# A nanobody against the helices and loop of holo-[acyl-carrier-protein] synthase

This site on holo-[acyl-carrier-protein] synthase from Lachnospiraceae posed a mixed chemical problem. One part was a largely helical patch of hydrophobic side chains, bordered by arginines and a glutamate. The other was a loop rich in small residues, where much of the available surface was polar backbone. A nanobody had to meet both kinds of surface at once.

Structures and outcomes alike were computed, with a predicted interface rather than an assay deciding each verdict.

Target sequence: MILGIGCDLLEIGRMERLLRRRTGLNRIFTERELSHAAGRSAVLAGDFCVKEALSKAFGTGLSAFSLPEVEVLRDPAGKPYVVLYGRARALYERLGGRRILVSISDTRELVMAQALLEG

Starting nanobody: EVQLVESGGGLVQPGGSLRLSCAASGFNFEFIYLSWVRQAPGKGLEWVATIRAILPYIDYVDSVKGRFTISRDNAKKSLYLQMNSLRAEDTAVYYCARSMGPYSPPDYRGQGTLVTVSS

Backbone model:
């Protein structure tokens, strides 16, 4: 049963500007996310978009949990998936979540993510 | 419970200044889009300005650029609108609002504070 769906679009330039400031990234991203991105703004923009899209699928927006509590990773084939911690995990369980599916697409200037909450 | 409580409205002469405040509670203040919207007598709602601290974002409707400044104090969970060079057409009830995206409809709005610009 689909419990929720969310999507988000983000201009990659907004992430580029954030990275130039070089502060506060650990409030948004985990160490694994930062290491995998290796400074590439499009990769981090995609990860951020997944966090936003999932928050919309939860129905709360980003107001209900800390951003690193949604960790966006890649499997060996390069497919994105999420791991939840803390309040994000508690919310997922309270909503009756059984699986989260995510997808990321990008151009030179834009990234899009979609998240689907299955219960 | 999400609460947004506006204050600081009043009567002011053209060319004058006024600072609006919005006290917020019940949600993660830094991670969601916060806006000022206004409703002139007999008119529909008009978006004025939007801010978010995470992945920083600020934007204004053209008619207030250079005159109004949106700001926030994360410790006080307060949103502000500094209004300078006020004009008669700025007369309206001003609402504090939150949303999941910079162009998304608000999911919560306060009760408003009246600003009257008159000689």
């Amino acid at each position: 049963m689909i419990l929720g769906i969310g999507c988000d679009l983000l201009e990659i330039g907004r992430m580029e500007r954030l990275l130039r400031r070089r502060t506060g990234l650990n409030r948004i991203f985990t160490e694994r996310e930062l290491s995998h991105a290796a400074g590439r703004s499009a990769v981090l923009a995609g990860d951020f978009c997944v966090k936003e899209a999932l928050s919309k699928a939860f129905g709360t927006g980003l107001s209900a949990f800390s951003l690193p509590e949604v960790e966006v990773l890649r499997d060996p084939a390069g497919k994105p998936y999420v791991v939840l911690y803390g309040r994000a995990r508690a919310l997922y369980e309270r909503l009756g979540g059984r699986r989260i599916l995510v997808s990321i697409s990008d151009t030179r200037e834009l990234v899009m993510a979609q998240a689907l909450l299955e219960g | 419970e999400v609460q947004l409580v506006e204050s600081g409205g009043g009567l002011v002469q053209p060319g004058g200044s006024l600072r609006l405040s919005c006290a917020a509670s019940g949600f993660n203040f830094e991670f969601i889009y916060l806006s000022w919207v206004r409703q002139a007598p007999g008119k529909g709602l008009e978006w004025v300005a939007t801010i978010r601290a995470i992945l920083p974002y600020i934007d204004y409707v053209d008619s207030v650029k250079g005159r109004f400044t949106i700001s926030r104090d994360n410790a006080k969970k307060s949103l502000y609108l500094q209004m300078n060079s006020l004009r008669a057409e700025d007369t309206a009830v001003y609402y504090c609002a939150r949303s999941m995206g910079p162009y998304s409809p608000p999911d919560y709005r306060g009760q408003g504070t009246l600003v009257t610009v008159s000689s």

Residues were numbered sequentially along each chain, not by an antibody scheme. In the starting model, the binder's CDR2 loop placed Leu55 among the target's Leu10, Arg14, Met15, Leu18 and Phe48, while binder Arg52 formed a salt bridge with target Glu52. From CDR1, Asn28 and Phe31 lay along the target's stretch from Leu62 to Leu67, and binder Glu30 paired with target Arg27. From CDR3, Met100 rested on the target's Gly59, Thr60 and Gly61.

## The CDR2 tip and CDR1

The first candidate changed binder leucine 55 to valine and proline 56 to methionine, and computed binding went down. Leu55 had occupied the hydrophobic patch, while Pro56 had only grazed the target's Arg14, Leu18 and Arg21. The variant could not be placed reliably. A shorter valine may have fallen short of the patch, but the effects of the two edits could not be separated.

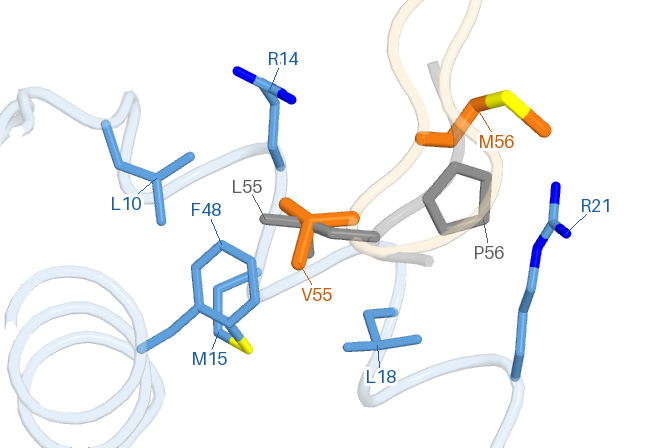
Leucine 55 to valine and proline 56 to methionine, with old side chains in gray, new ones in orange, and target residues including Arg14, Leu18 and Phe48 in blue. In every panel, a dashed line is a polar contact in that particular model; a bond that most other predictions lack is treated as absent in the text.

Glycine 26 to threonine, together with phenylalanine 27 to leucine, was predicted to stabilize the complex, and this became the best design so far. Binder Phe27 had only brushed target Ser63, whereas Leu27 settled against both Ser63 and Phe65; binder Thr26 made little contact. The binder's Asn28 and Arg98 gained hydrogen bonds to the backbone of target Leu62 and Thr60, respectively, although its Asn28 and Phe31 gave up some packing. The pair of edits may have seated the binder better along the target loop.

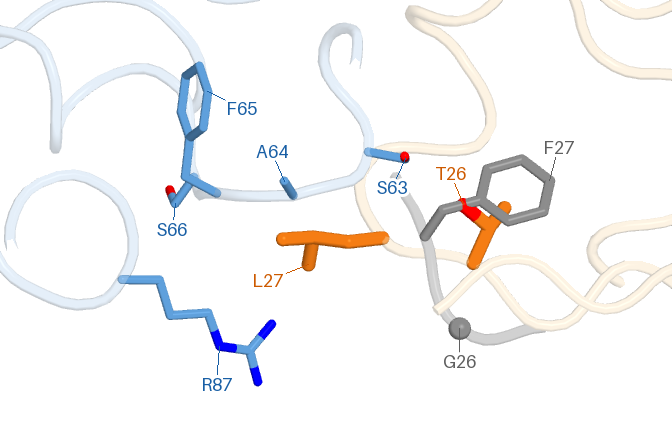
Phenylalanine 27 to leucine and glycine 26 to threonine near target Ser63, Phe65 and Arg87, with the old binder laid onto the new pose.

On that design, isoleucine 54 to valine left computed binding about the same and was not kept. Either side chain leaned on target Leu18, so the extra carbon of isoleucine apparently added little in this setting.

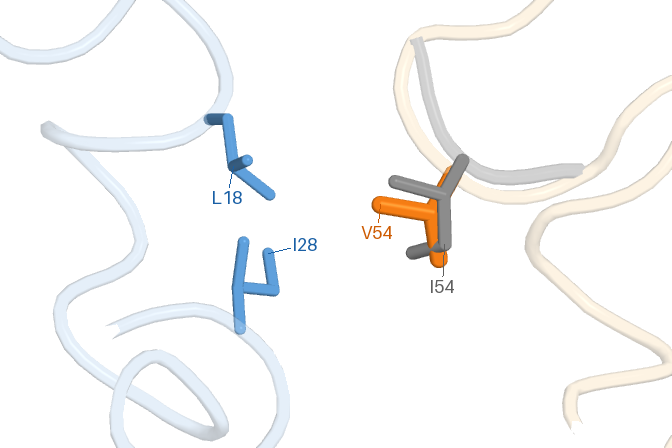
Isoleucine 54 to valine beside target Leu18 and Ile28.

Changing phenylalanine 31 to tryptophan was expected to hurt. The larger ring retained contact with target Ile28 and Leu67 and also reached target Arg27, while binder Asn28 came to rest on target Leu62. These added contacts did not explain the decline, though the bulkier indole may have fitted less comfortably.

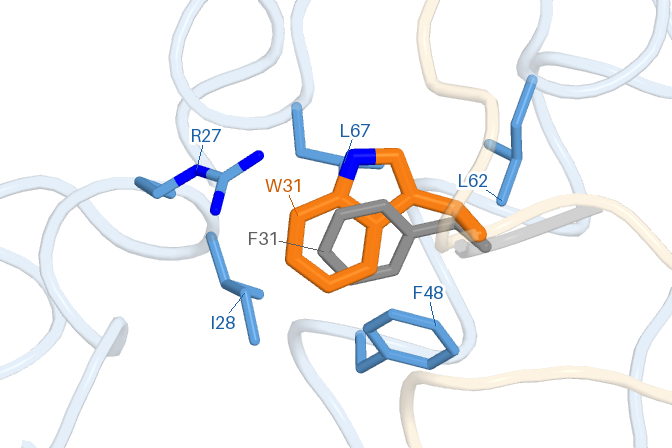
Phenylalanine 31 to tryptophan among target Arg27, Ile28, Phe48, Leu62 and Leu67.

The candidate with threonine 26 to tyrosine and leucine 55 to tyrosine was expected to be a much weaker binder. Binder Thr26 had been peripheral and Leu55 surrounded by target side chains, and no dependable pose emerged once they were replaced. Burying a hydroxyl in the hydrophobic patch could have been costly, as could the new bulk at position 26.

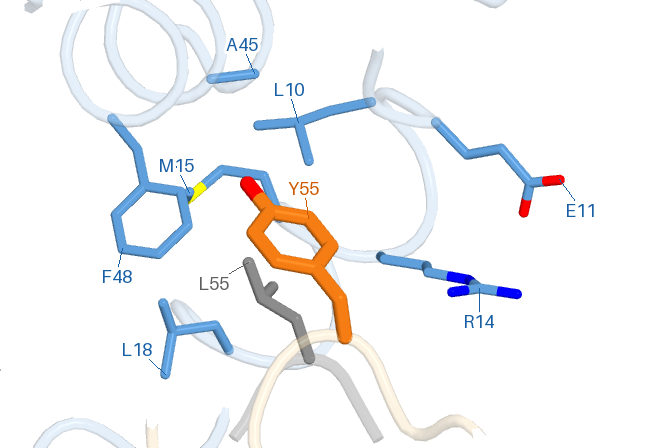
Leucine 55 to tyrosine, with target residues including Leu10, Met15, Leu18 and Phe48.

## Polar contacts along the target loop

Arginine 98 to leucine, in CDR3, was predicted to destabilize the complex. The arginine had hydrogen-bonded to the target's Thr60 backbone and to its Ser63. A leucine side chain cannot donate such bonds, which was the likely cause, although the variant's position on the target was uncertain.

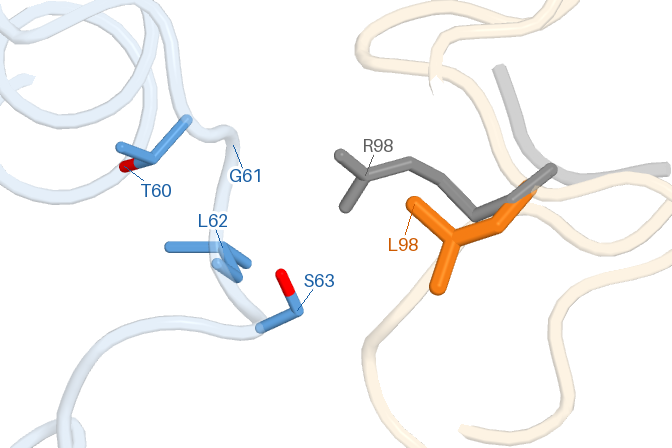
Arginine 98 to leucine beside target Thr60, Gly61, Leu62 and Ser63.

With asparagine 28 to valine and isoleucine 54 to threonine, computed binding fell steeply. Binder Asn28 had formed hydrogen bonds to the backbone of target Leu62 and Phe65, and binder Ile54 had touched target Leu18. The edits removed a polar group from a polar contact and added one to a nonpolar contact. Either mismatch could have mattered, and there was no trustworthy pose to examine.

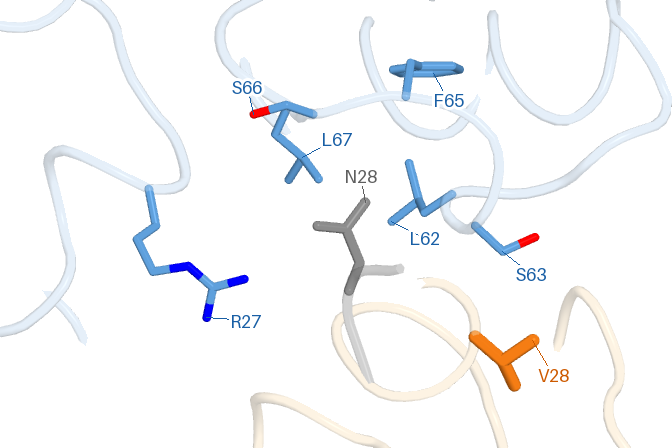
Asparagine 28 to valine near target Leu62, Ser63 and Phe65, with the variant laid onto the earlier design's pose.

## The hydrophobic patch and its neighbours

Leucine 55 to phenylalanine was expected to help, and it was carried forward in the best design so far. The ring met the same target residues as leucine had (Leu10, Arg14, Met15, Leu18 and Phe48) and preserved the backbone hydrogen bond to Arg14. Binder Pro56 gained its own backbone hydrogen bond to that arginine, and binder Asn28 gained packing against target Leu62. A larger side chain that remained wholly nonpolar probably filled the patch more completely.

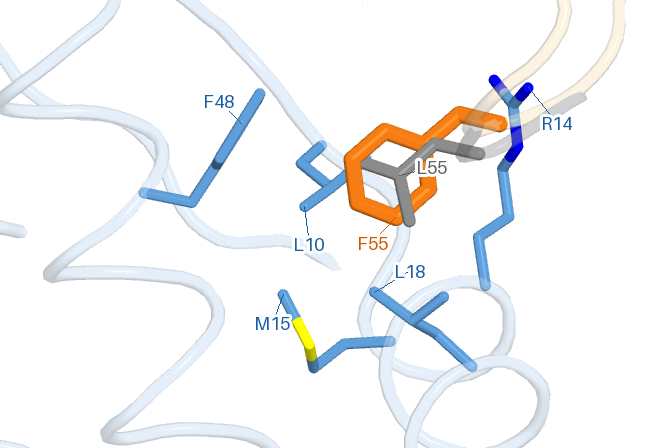
Leucine 55 to phenylalanine among target Leu10, Arg14, Met15, Leu18 and Phe48.

Pairing arginine 52 to serine with phenylalanine 55 to arginine was predicted to destabilize the complex severely. No clear binding arrangement remained, but the old contacts suggested reasons. Serine could not replace the salt bridge to target Glu52, and binder Arg55 would have carried a positive charge into a hydrophobic patch already flanked by target Arg14.

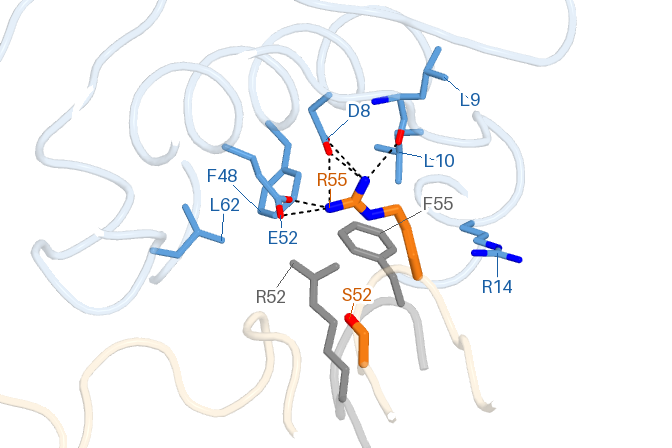
Phenylalanine 55 to arginine and arginine 52 to serine, with target Leu10, Arg14, Phe48 and Glu52.

Methionine 100 to tyrosine lowered computed binding. Like methionine, the tyrosine lay across target Gly59, Thr60 and Gly61, and it added hydrogen bonds to the backbone of Gly59 and Thr60. The contacts therefore gave no reason for the loss, and methionine stayed.

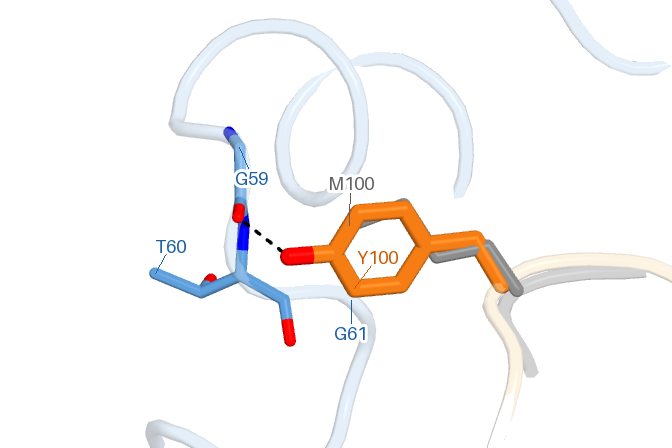
Methionine 100 to tyrosine against target Gly59, Thr60 and Gly61.

A candidate carrying threonine 26 to serine and phenylalanine 31 to tryptophan was expected to be a weaker binder. Binder position 26 still only skimmed target Ser63, and either ring at position 31 contacted target Ile28, Phe48 and Leu67. The unchanged contacts offered no explanation, but tryptophan was the likelier cause, since it had already lowered computed binding on its own.

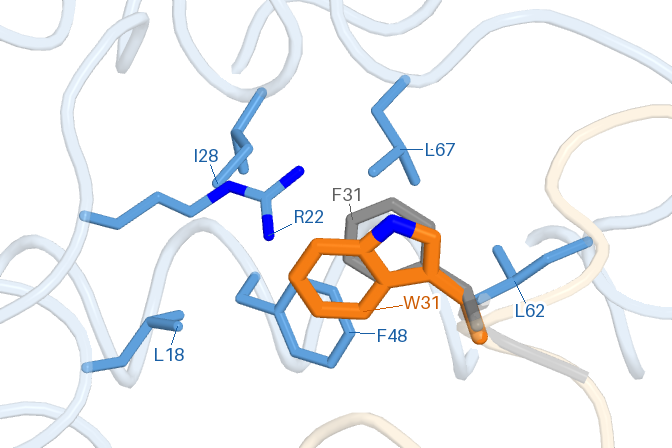
Phenylalanine 31 to tryptophan, with target residues including Ile28, Phe48 and Leu67.

After phenylalanine 55 to glutamate and arginine 98 to tryptophan, computed binding dropped sharply. The binder could no longer be positioned with any certainty. A carboxylate would have been expensive to strip of water in the hydrophobic patch, and a rigid indole was unlikely to reproduce arginine's bonds to target Thr60 and Ser63. The share due to each edit was unknown.

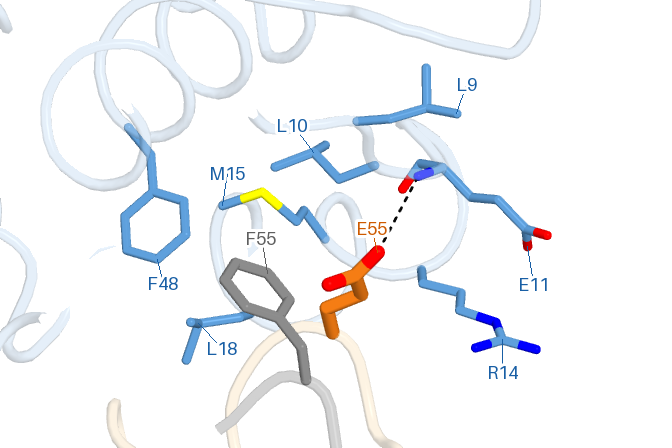
Phenylalanine 55 to glutamate near target Leu10, Glu11, Arg14, Met15 and Phe48.

## Along CDR1

Tyrosine 33 to tryptophan raised computed binding and became part of the best design so far. Neither residue held a consistent contact with the target in this comparison. Elsewhere, binder Phe31 gained contact with target Arg27 and binder Ile54 with target Phe48, while binder Asn28 lost its packing against target Leu62. The benefit may thus have been indirect, with the indole adjusting how neighbouring binder residues were presented.

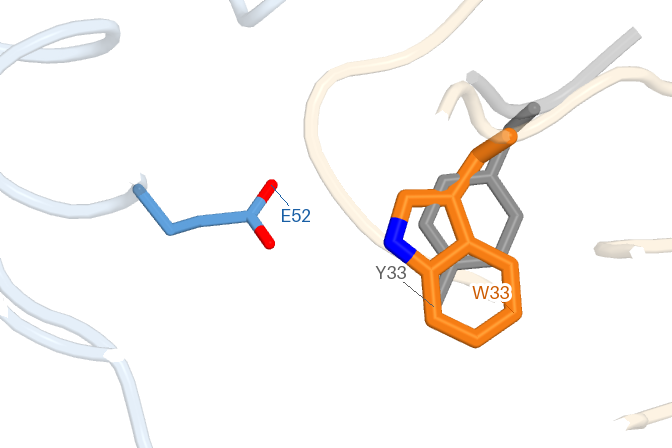
Tyrosine 33 to tryptophan, shown with target Glu52.

Phenylalanine 31 to tyrosine plus arginine 98 to lysine was expected to make little difference, and neither edit was retained. Binder Tyr31 stayed on target Ile28 and Leu67 but lost contact with target Arg27. Binder Lys98 reproduced the hydrogen bonds to target Thr60 and Ser63 and also lay against the serine. Set beside the leucine result, this suggested that position 98 needed a long, positively charged donor more than arginine in particular.

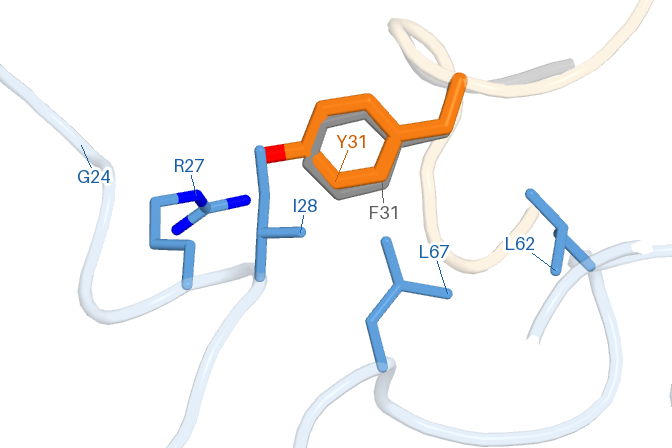
Phenylalanine 31 to tyrosine beside target Arg27, Ile28, Leu62 and Leu67.

Asparagine 28 to tyrosine with tyrosine 57 to phenylalanine was expected to hurt greatly. Binder Tyr28 spread over the target from Ser63 to Ser66 and hydrogen-bonded to target Arg87, but the bonds to the target's Leu62 and Phe65 backbone disappeared. Binder Leu27 also lost its hold on target Ser63, Phe65 and Arg87, as though the new ring had displaced it. Binder position 57 gave up only a glancing contact with target Arg14, making position 28 the more plausible cause.

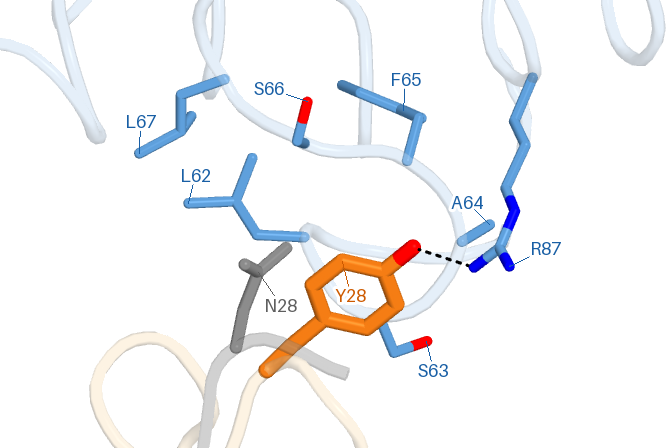
Asparagine 28 to tyrosine, with target Leu62 through Leu67 and Arg87.

Combining asparagine 28 to phenylalanine with phenylalanine 31 to tyrosine sent computed binding far down. Binder Phe28 covered target Ser63 to Ser66 and Arg87, again at the expense of the asparagine's hydrogen bonds and the packing of binder Leu27. Binder Tyr31 found hydrogen bonds to the backbone of target Arg27 and Leu67, which evidently did not compensate.

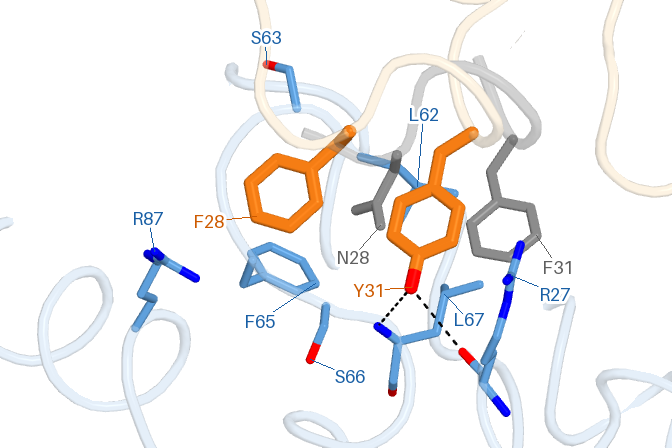
Asparagine 28 to phenylalanine and phenylalanine 31 to tyrosine, with target Arg27, Ser63, Phe65, Leu67 and Arg87.

Asparagine 28 to leucine, made alone, was predicted to destabilize the complex greatly. Leucine is close to asparagine in size but has no amide to offer the backbone of target Leu62 and Phe65, and the variant had no well-defined pose. This candidate isolated position 28 and pointed to hydrogen bonding as its main contribution.

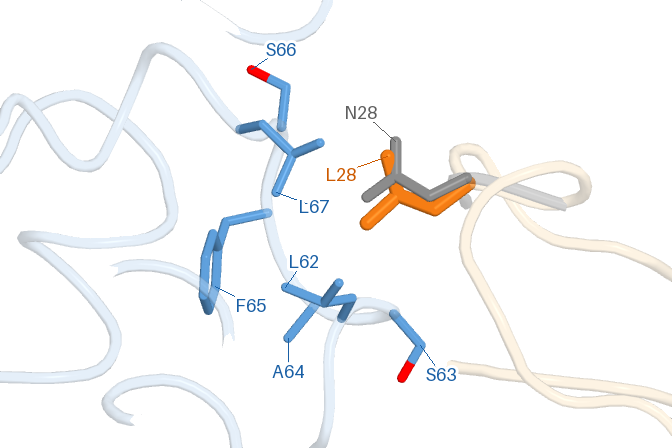
Asparagine 28 to leucine beside the target's stretch from Leu62 to Leu67.

## The rim of the interface

The candidate with isoleucine 54 to tyrosine and proline 56 to tyrosine was expected to bind more weakly. Binder Tyr54 kept contact with target Leu18 and Ile28 and bonded to the backbone of target Thr23, but no longer reached target Phe48. Binder Tyr56 leaned on target Arg17 and lacked proline's backbone hydrogen bond to target Arg14. Binder Arg52 picked up contact with target Phe48, while binder Phe31 left target Arg27. The added rings may have been too bulky for CDR2 to sit as before.

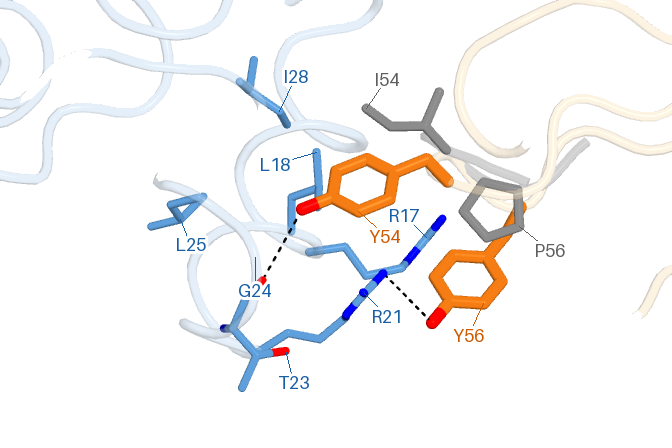
Isoleucine 54 to tyrosine and proline 56 to tyrosine near target Arg17, Leu18, Thr23 and Ile28.

Leucine 27 to isoleucine with proline 56 to glutamine was expected to give a stronger binder, and both edits were kept. Binder Ile27 held on to target Ser63 and Phe65 and exchanged target Arg87 for Ala64. Binder Gln56 gave up the backbone bond to target Arg14 but lay along target Arg21 and hydrogen-bonded to it. Binder Ile54 added a backbone bond to the same Arg21, and binder Tyr57 settled on target Arg14, although binder Phe55 lost touch with target Leu18. A neutral amide plausibly suited this arginine-rich rim, but neither edit was tested alone.

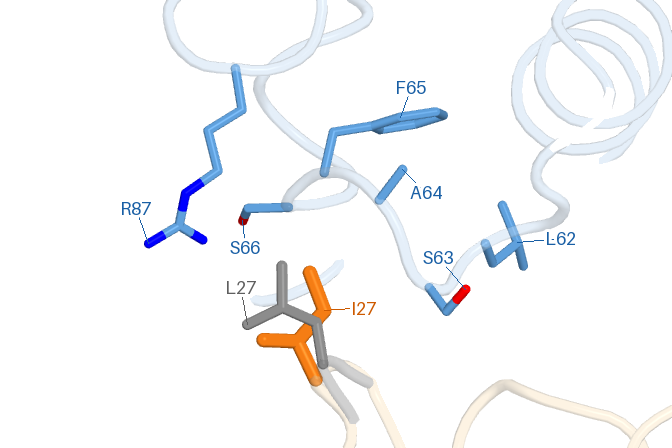
Leucine 27 to isoleucine, with target residues including Ser63, Ala64, Phe65 and Arg87.

## The whole interface

That candidate was the best overall. Its interface was modelled with confidence, and it was expected to be a far stronger binder than the start. It carried glycine 26 to threonine, phenylalanine 27 to isoleucine, tyrosine 33 to tryptophan, leucine 55 to phenylalanine and proline 56 to glutamine.

Final nanobody: EVQLVESGGGLVQPGGSLRLSCAASTINFEFIWLSWVRQAPGKGLEWVATIRAIFQYIDYVDSVKGRFTISRDNAKKSLYLQMNSLRAEDTAVYYCARSMGPYSPPDYRGQGTLVTVSS

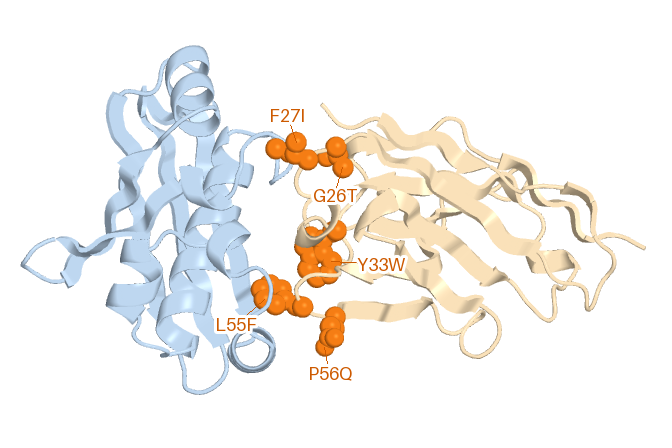
The whole final complex, with the target in pale blue, the binder in pale orange and side chains that differ from the start as orange spheres.

The predictions favored a binder that answered each part of the site with matching chemistry. On the hydrophobic patch, they preferred a large nonpolar side chain at binder position 55, with phenylalanine ahead of leucine. It was supported by isoleucine or valine at position 54 and a single aromatic ring at position 31. Along the target loop, they favored hydrogen bonds to the backbone from binder Asn28 and from a long cationic donor at position 98, with a branched aliphatic residue at 27 and methionine at 100 providing packing. Around the charged rim, the best design retained the salt bridges of binder Glu30 and Arg52 and offered Gln56 to target Arg21. Tryptophan at binder position 33 was favored even without a lasting target contact.

The predictions argued most consistently against replacing binder Asn28. They also disfavored leucine at 98 and every candidate with a smaller, hydroxyl-bearing or charged residue at 55, although those position 55 edits always came with a second change. Extra bulk was no safe route either: tryptophan at 31 and tyrosine at 100 could each add contacts, yet both lowered computed binding.